# Designing a minibinder for serine 3-dehydrogenase

The target is serine 3-dehydrogenase from Enterobacterales.

Target sequence: MMKRVLITGASSGIGKQLALDYFAEGWQVIACGRDETRLVQLSTQCPSIEIRRFDMTDLAATREALAQCQADLVILCAGTCEYLDNGVVDAERVARVLNTNLLGPVNCLDAIFNSHGHQTV

Starting binder: DDEDEDEEFSLEEVLSSPLDFGPTVFNPKPPKDPKRVIRRRAKNIVKQFLGQLIKSGKSEETIEKQFRKLLRIVRRFLDRLFDDDDDD

Modelled complex:
């Protein structure tokens, strides 16, 4: 059967390039991200790519989006970085980075491996 | 076991280490220790911000103060991520 790859952060950057590369290799690509416009552009360029739009920092939305998604490979590409102003640690800025780069991946792993989804024995 | 983990990273190691926010890849089975994966990502975030603090041109005393603030924020976040959600 066709191999399936789920890629978060697929609307831009490295994630988008990986989605295109796996599509060219004959994989069924499940492209996830927050930017609906860019995801739709991706699916227009590559019609068999499945798109899933959700905010991975929202656990309930993540579980709903990924509940019945089976994948042979999972690639978590979503991430952000932010810059400090004048060497001052701003708690809200740090928290935004932690939400995207830590909470998001935790929610995705939960939705794919630990909850109502695939393979929870 | 009420230990305060103040020792995290050397400044030299952070400056010489590449940032590693690249893709995390999983095969069909779940990771053996997902907390370790997340803690590694947290360490890379700390390294990124520490590098910015060092480049800010502030005194070593100011950089150390800000770095300890950063570590408190990250440590508290990890504690909430792993501990508070398991009981509900």
């Amino acid at each position: 059967m066709m191999k399936r790859v789920l890629i978060t952060g697929a609307s831009s950057g490295i994630g988008k390039q990986l989605a295109l590369d796996y599509f060219a290799e004959g994989w069924q690509v499940i492209a996830c991200g927050r930017d609906e416009t860019r995801l739709v552009q991706l699916s227009t360029q590559c019609p068999s790519i499945e798109i899933r739009r959700f905010d991975m920092t929202d656990l309930a939305a993540t579980r709903e989006a990924l509940a019945q998604c089976q994948a042979d490979l999972v690639i978590l590409c979503a991430g952000t970085c932010e810059y400090l102003d004048n060497g001052v640690v701003d708690a809200e800025r740090v928290a935004r980075v932690l939400n995207t780069n830590l909470l998001g991946p935790v929610n995705c792993l939960d939705a794919i491996f630990n909850s109502h989804g695939h393979q929870t024995v | 076991d009420d230990e305060d983990e103040d020792e995290e990273f050397s400044l030299e190691e952070v400056l010489s280490s590449p940032l590693d926010f690249g893709p995390t890849v999983f095969n069909p089975k779940p990771p053996k220790d997902p907390k370790r994966v997340i803690r590694r990502r947290a360490k890379n975030i700390v390294k990124q911000f520490l590098g910015q603090l060092i480049k800010s041109g502030k005194s070593e005393e100011t950089i150390e103060k800000q770095f300890r603030k950063l570590l408190r924020i990250v440590r508290r976040f990890l504690d909430r991520l792993f501990d508070d959600d398991d009981d509900d």

All structures and binding effects here are model predictions, and experiments might show otherwise.

## 1. Positions 26, 41, 48 and 74

What happens when the binder takes leucine in place of Phe26 and Val74, tryptophan in place of Arg41 and tyrosine in place of Gln48? Predicted binding hardly changes, so the starting design remains the reference. Trp41 covers target Leu102, Pro105, Val106 and Leu109 but gives up a hydrogen bond to target Asn101. Leu26 loses target Leu109 and Phe113 while reaching Ile112. Gains and losses may cancel.

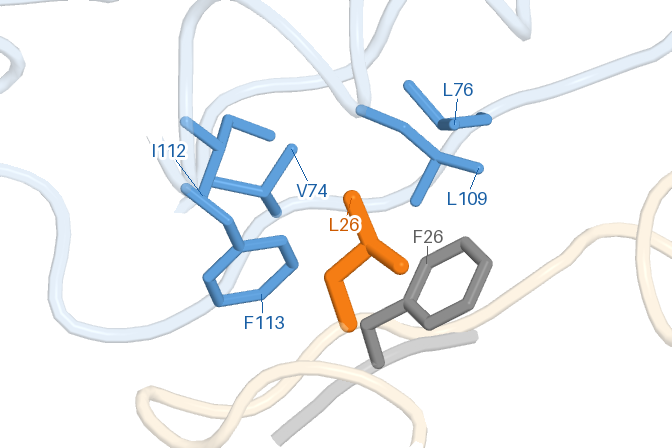
Leucine in place of Phe26 near target Val74, Leu76, Leu109, Ile112 and Phe113, with the old side chain gray, the new orange and target residues blue. Only one of the repeated predictions is pictured each time, with dashes for its possible hydrogen bonds; only those that persist from model to model count as bonds in the text.

## 2. Positions 26, 70, 77 and 81

How about tyrosine in place of Phe26 and Phe77, glutamate in place of Leu70 and isoleucine in place of Leu81? The predicted effect is strongly negative, and no reliable complex emerges. All four original residues lie against hydrophobic target side chains. A charge facing target Val89 and Val94 is a plausible culprit, though no substitution is isolated.

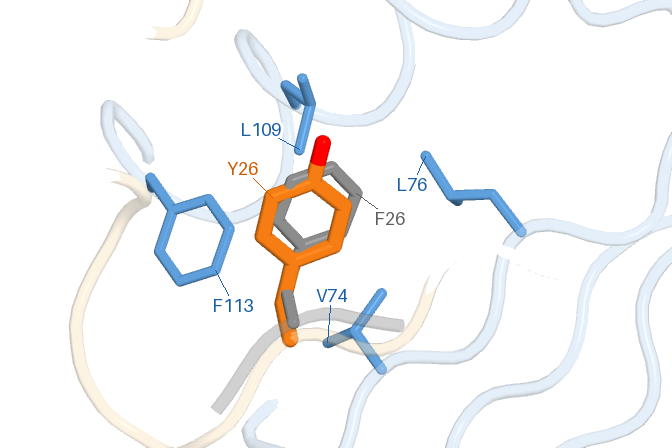
Tyrosine in place of Phe26, with target Val74, Leu76, Leu109 and Phe113.

## 3. Positions 7, 28, 85 and 88

What follows from alanine in place of Glu7, valine in place of Pro28, isoleucine in place of Asp85 and glutamine in place of Asp88? The set is predicted to strengthen binding and becomes the reference. Ile85 meets target Val106, where aspartate had no lasting contact, and binder Pro31 gains target Leu109. A longer hydrophobic face may help, as may less negative charge near target Asp110.

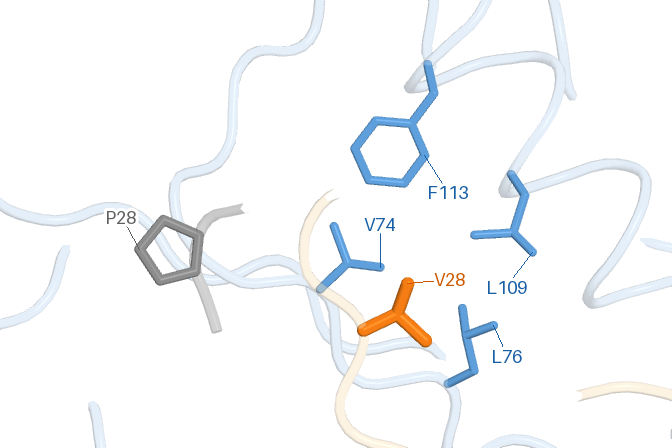
Valine in place of Pro28, the old binder overlaid on the new pose, with target Val74, Leu76, Leu109 and Phe113.

## 4. Positions 8 and 41

What do phenylalanine in place of Glu8 and valine in place of Arg41 do? They are predicted to weaken binding. Position 8 stays clear of the target. Val41 touches target Leu102 but cannot make arginine's hydrogen bonds to the backbone of target Ala78 and Asn101, which may explain the loss. Binder Ile85 also leaves target Val106.

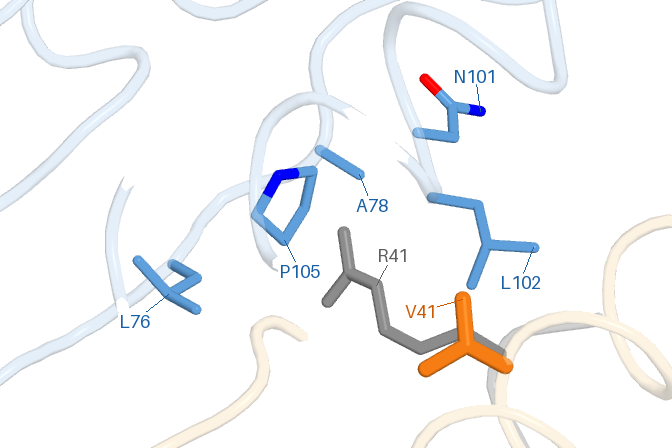
Valine in place of Arg41, with target Leu76, Ala78, Asn101, Leu102 and Pro105.

## 5. Positions 26 and 88

And alanine in place of Phe26, with aspartate in place of Gln88? The predicted effect is negative. Phe26 only grazes the target in this reference, and Ala26 bonds to the backbone of target Val74, so contacts there explain little. Binder Ile85 loses target Val106, perhaps because target Asp110 repels the restored charge at 88.

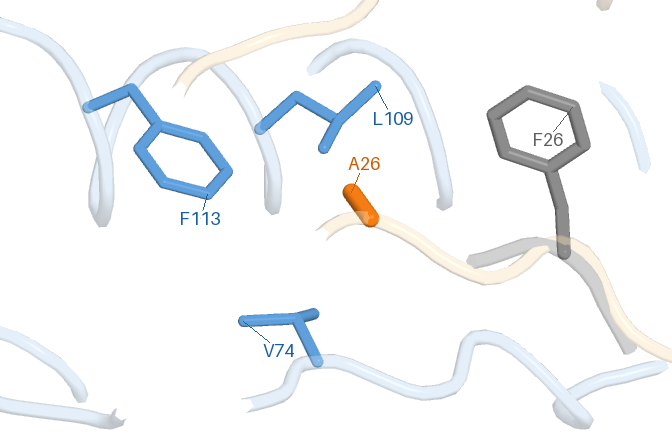
Alanine in place of Phe26, the old binder overlaid on the new pose, with target Val74, Leu109 and Phe113.

## 6. Positions 21 and 62

What comes of aspartate in place of Phe21 and tryptophan in place of Thr62? This pair is predicted to strengthen binding, giving a new reference. Position 21 has no stable contact either way. Trp62 forms a hydrogen bond to the backbone of target Gly87, a loop residue threonine did not reach. That is the likelier benefit, though neither substitution is tested alone.

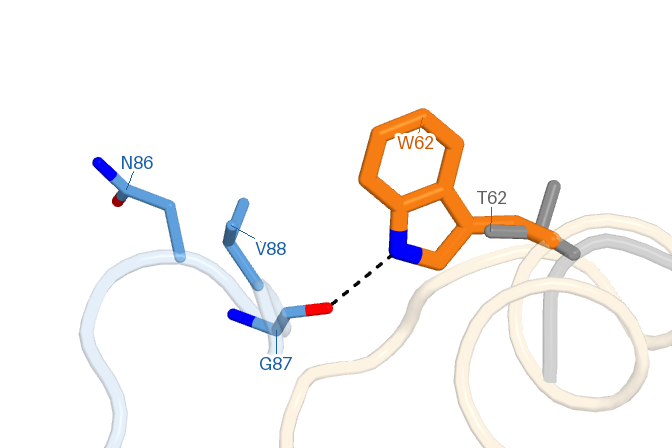
Tryptophan in place of Thr62, with target Asn86, Gly87 and Val88.

## 7. Positions 25 and 77

Does it matter if we put isoleucine in place of Val25 and lysine in place of Phe77? The predicted effect is neutral, and the reference stands. Ile25 keeps target Leu73 and Ile75. Lys77 loses target Leu102, but still lies along Leu98 and bonds to Asn99. Its long chain and polar tip may together compensate for the ring.

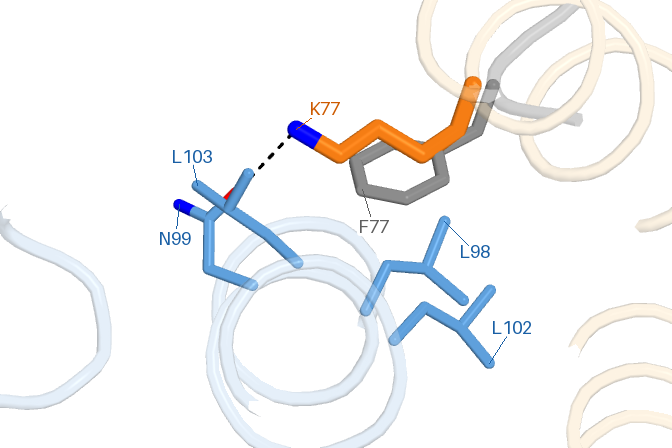
Lysine in place of Phe77, with target Leu98, Asn99, Leu102 and Leu103.

## 8. Positions 25 and 34

Suppose isoleucine in place of Val25 comes with methionine in place of Pro34? Predicted binding stays level. Ile25 again preserves the strand contacts, and Met34 newly reaches target Leu109. An added contact need not bring an advantage.

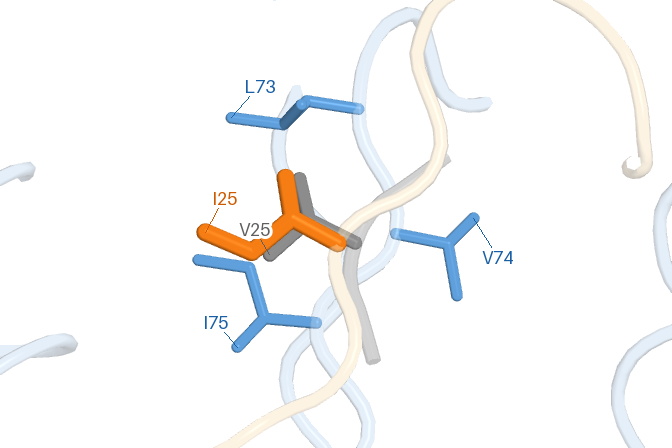
Isoleucine in place of Val25, with target Leu73, Val74 and Ile75.

## 9. Positions 23, 32, 53 and 66

What about arginine in place of Pro23, serine in place of Lys32, phenylalanine in place of Leu53 and tyrosine in place of Gln66? They are predicted to weaken binding sharply. Arg23 abandons target Ile75 and Cys77, while Tyr66 loses target Val88 and the hydrogen bond to Val89. Phe53 retains leucine's partners, so suspicion falls more on positions 23 and 66.

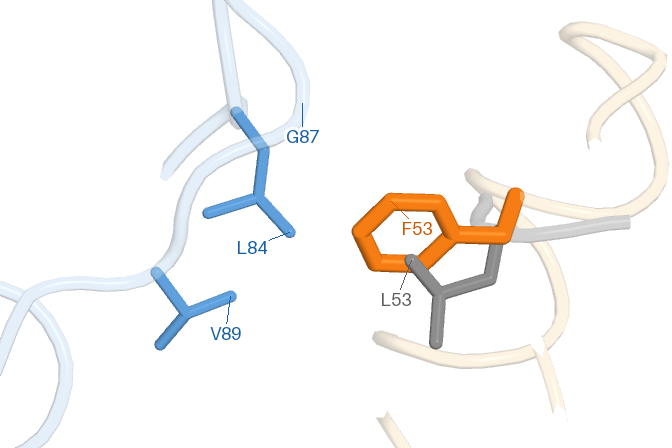
Phenylalanine in place of Leu53, the old binder overlaid on the new pose, with target Leu84, Gly87 and Val89.

## 10. Positions 42, 53, 70 and 81

How does the binder fare with proline in place of Ala42, isoleucine in place of Leu53, glutamine in place of Leu70 and asparagine in place of Leu81? The predicted effect is severely negative, with no dependable binding arrangement. Proline may disrupt the helix facing target Leu102. The two amides also replace leucines that covered nonpolar surface, including target Val94 and Leu103.

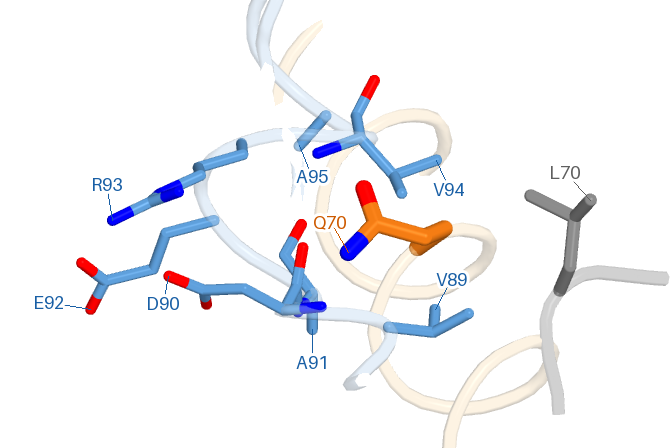
Glutamine in place of Leu70, the variant overlaid on the earlier pose, with target Val89, Ala91 and Val94.

## 11. Positions 25 and 53

What if we try phenylalanine in place of Val25 and threonine in place of Leu53? No clear change is predicted, and neither is kept. The ring finds the same target Leu73 and Ile75. Thr53 trades leucine's packing for a hydrogen bond to target Gly87, while binder Trp62 switches from bonding with that glycine to resting against it.

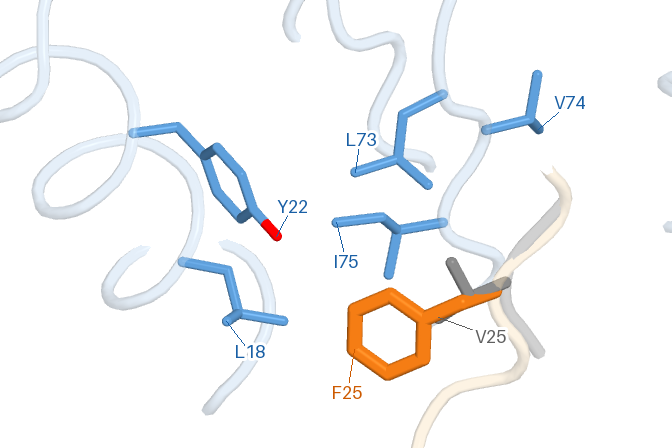
Phenylalanine in place of Val25, with target Leu18, Tyr22, Leu73, Val74 and Ile75.

## 12. Positions 23, 24, 70 and 73

Now, what of isoleucine in place of Pro23 and valine in place of Thr24, Leu70 and Ile73? The combination is predicted to weaken binding. Val24 and Val73 keep their contacts, but Ile23 exchanges target Ile75 for Ile14, and the shorter Val70 no longer reaches target Val94. Length may matter at 70 as well as hydrophobicity.

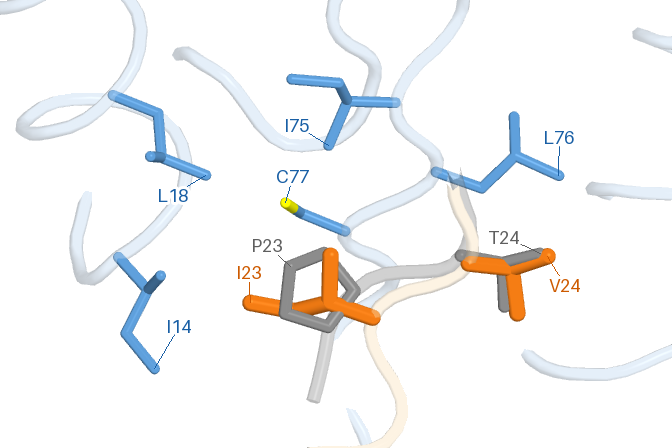
Isoleucine in place of Pro23 and valine in place of Thr24, with target Ile14, Leu18, Ile75, Leu76 and Cys77.

## 13. Positions 24, 28, 41 and 77

Where do isoleucine in place of Thr24, proline in place of Val28, glutamine in place of Arg41 and glutamate in place of Phe77 lead? The predicted effect is large and negative. Ile24 adds packing, but Gln41 loses the hydrogen bond to target Asn101, and Glu77 retains only target Leu98. Unlike lysine in step 7, glutamate makes no compensating bond to target Asn99, which may contribute.

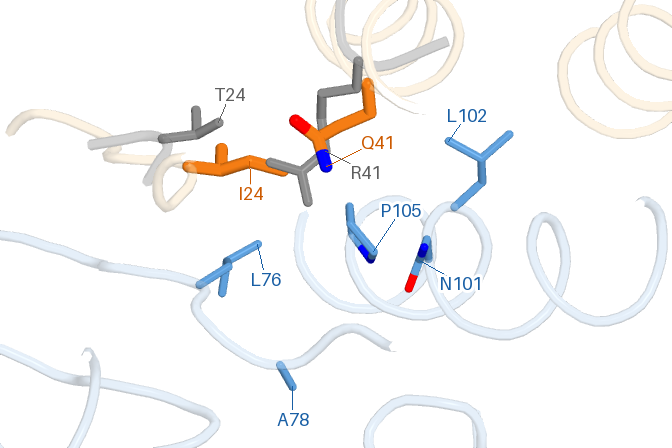
Isoleucine in place of Thr24 and glutamine in place of Arg41, with target Leu76, Ala78, Asn101, Leu102 and Pro105.

## 14. Positions 78 and 85

What changes with tyrosine in place of Leu78 and leucine in place of Ile85? These substitutions are predicted to weaken binding. Leu85 still meets target Val106. Tyr78 loses a faint contact with target Leu102, and binder Ile38 leaves it too, but other contacts appear, so the cause is unclear.

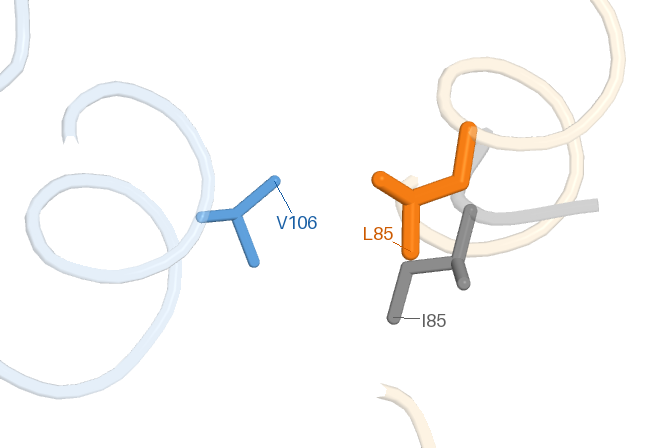
Leucine in place of Ile85, with target Val106.

## 15. Positions 32, 45, 58 and 77

What is the result of methionine in place of Lys32, leucine in place of Ile45 and Phe77, and histidine in place of Lys58? They are predicted to weaken binding greatly. Leu45 loses target Val97, although Leu77 keeps its partners and His58 bonds to target Asn86. Side-chain shape may matter along this helix, but the contacts hardly explain so large a drop.

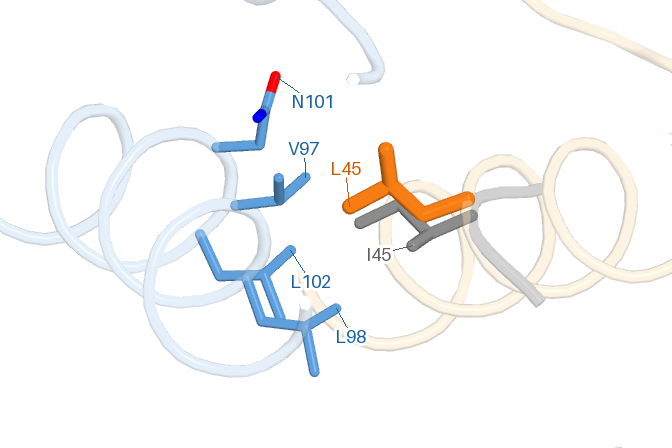
Leucine in place of Ile45, with target Val97, Leu98, Asn101 and Leu102.

## 16. Positions 27 and 53

And histidine in place of Asn27, with isoleucine in place of Leu53? The predicted effect is negligible, leaving the reference unchanged. His27 settles against target Leu73, while Ile53 keeps only target Val89. Its tolerance here suggests that the other substitutions drove the loss in step 10.

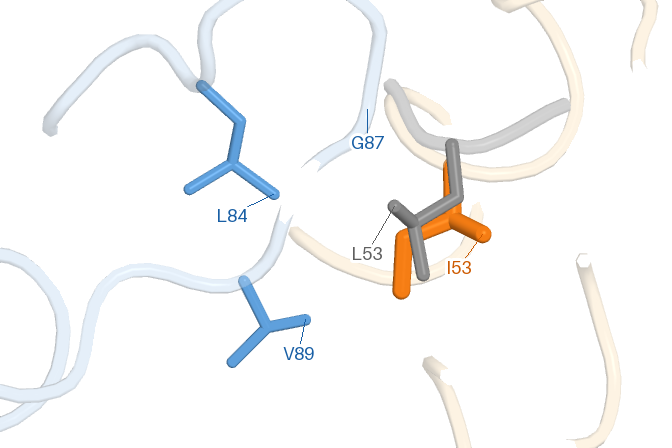
Isoleucine in place of Leu53, with target Leu84, Gly87 and Val89.

## What the predictions favor

The best design, whose modelled interface is confident, carries the substitutions from steps 3 and 6: DDEDEDAEFSLEEVLSSPLDDGPTVFNVKPPKDPKRVIRRRAKNIVKQFLGQLIKSGKSEEWIEKQFRKLLRIVRRFLDRLFDDIDDQ

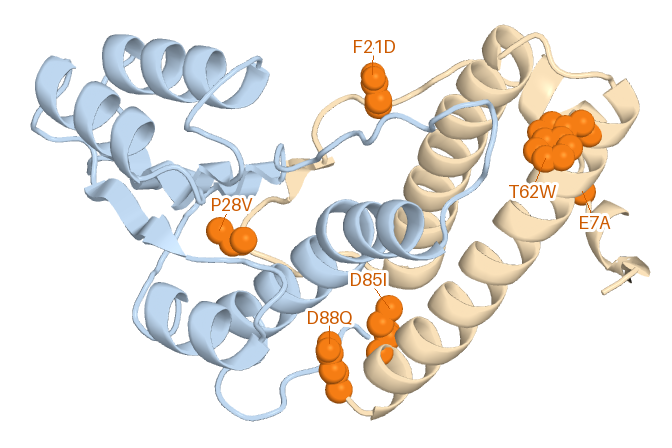
The final complex, target pale blue and binder pale orange, with side chains that differ from the start as orange spheres.

The predictions favor a binder strand whose positions 24 and 26 pair with the backbone of target Leu76 and Val74, preceded by Pro23. Position 25 accepts hydrophobic side chains of several sizes.

Against the target helix from Val94 to Val106, they favor a hydrophobic face of binder Ile38, Ala42, Ile45, Phe49, Leu70, Ile73, Phe77 and Leu81, extended by Ile85. Around it, binder Arg41, Gln52, Trp62, Gln66 and Lys69 supply hydrogen bonds to the target backbone. Position 53 is fairly forgiving, and 77 tolerates lysine.

The things to avoid, all inferred from combined substitutions, are polar or shorter residues at 70, a polar residue at 81, negative charge at 77 or 88, proline at 42, and giving up the hydrogen bonds at 41 or 66 without ample packing in return.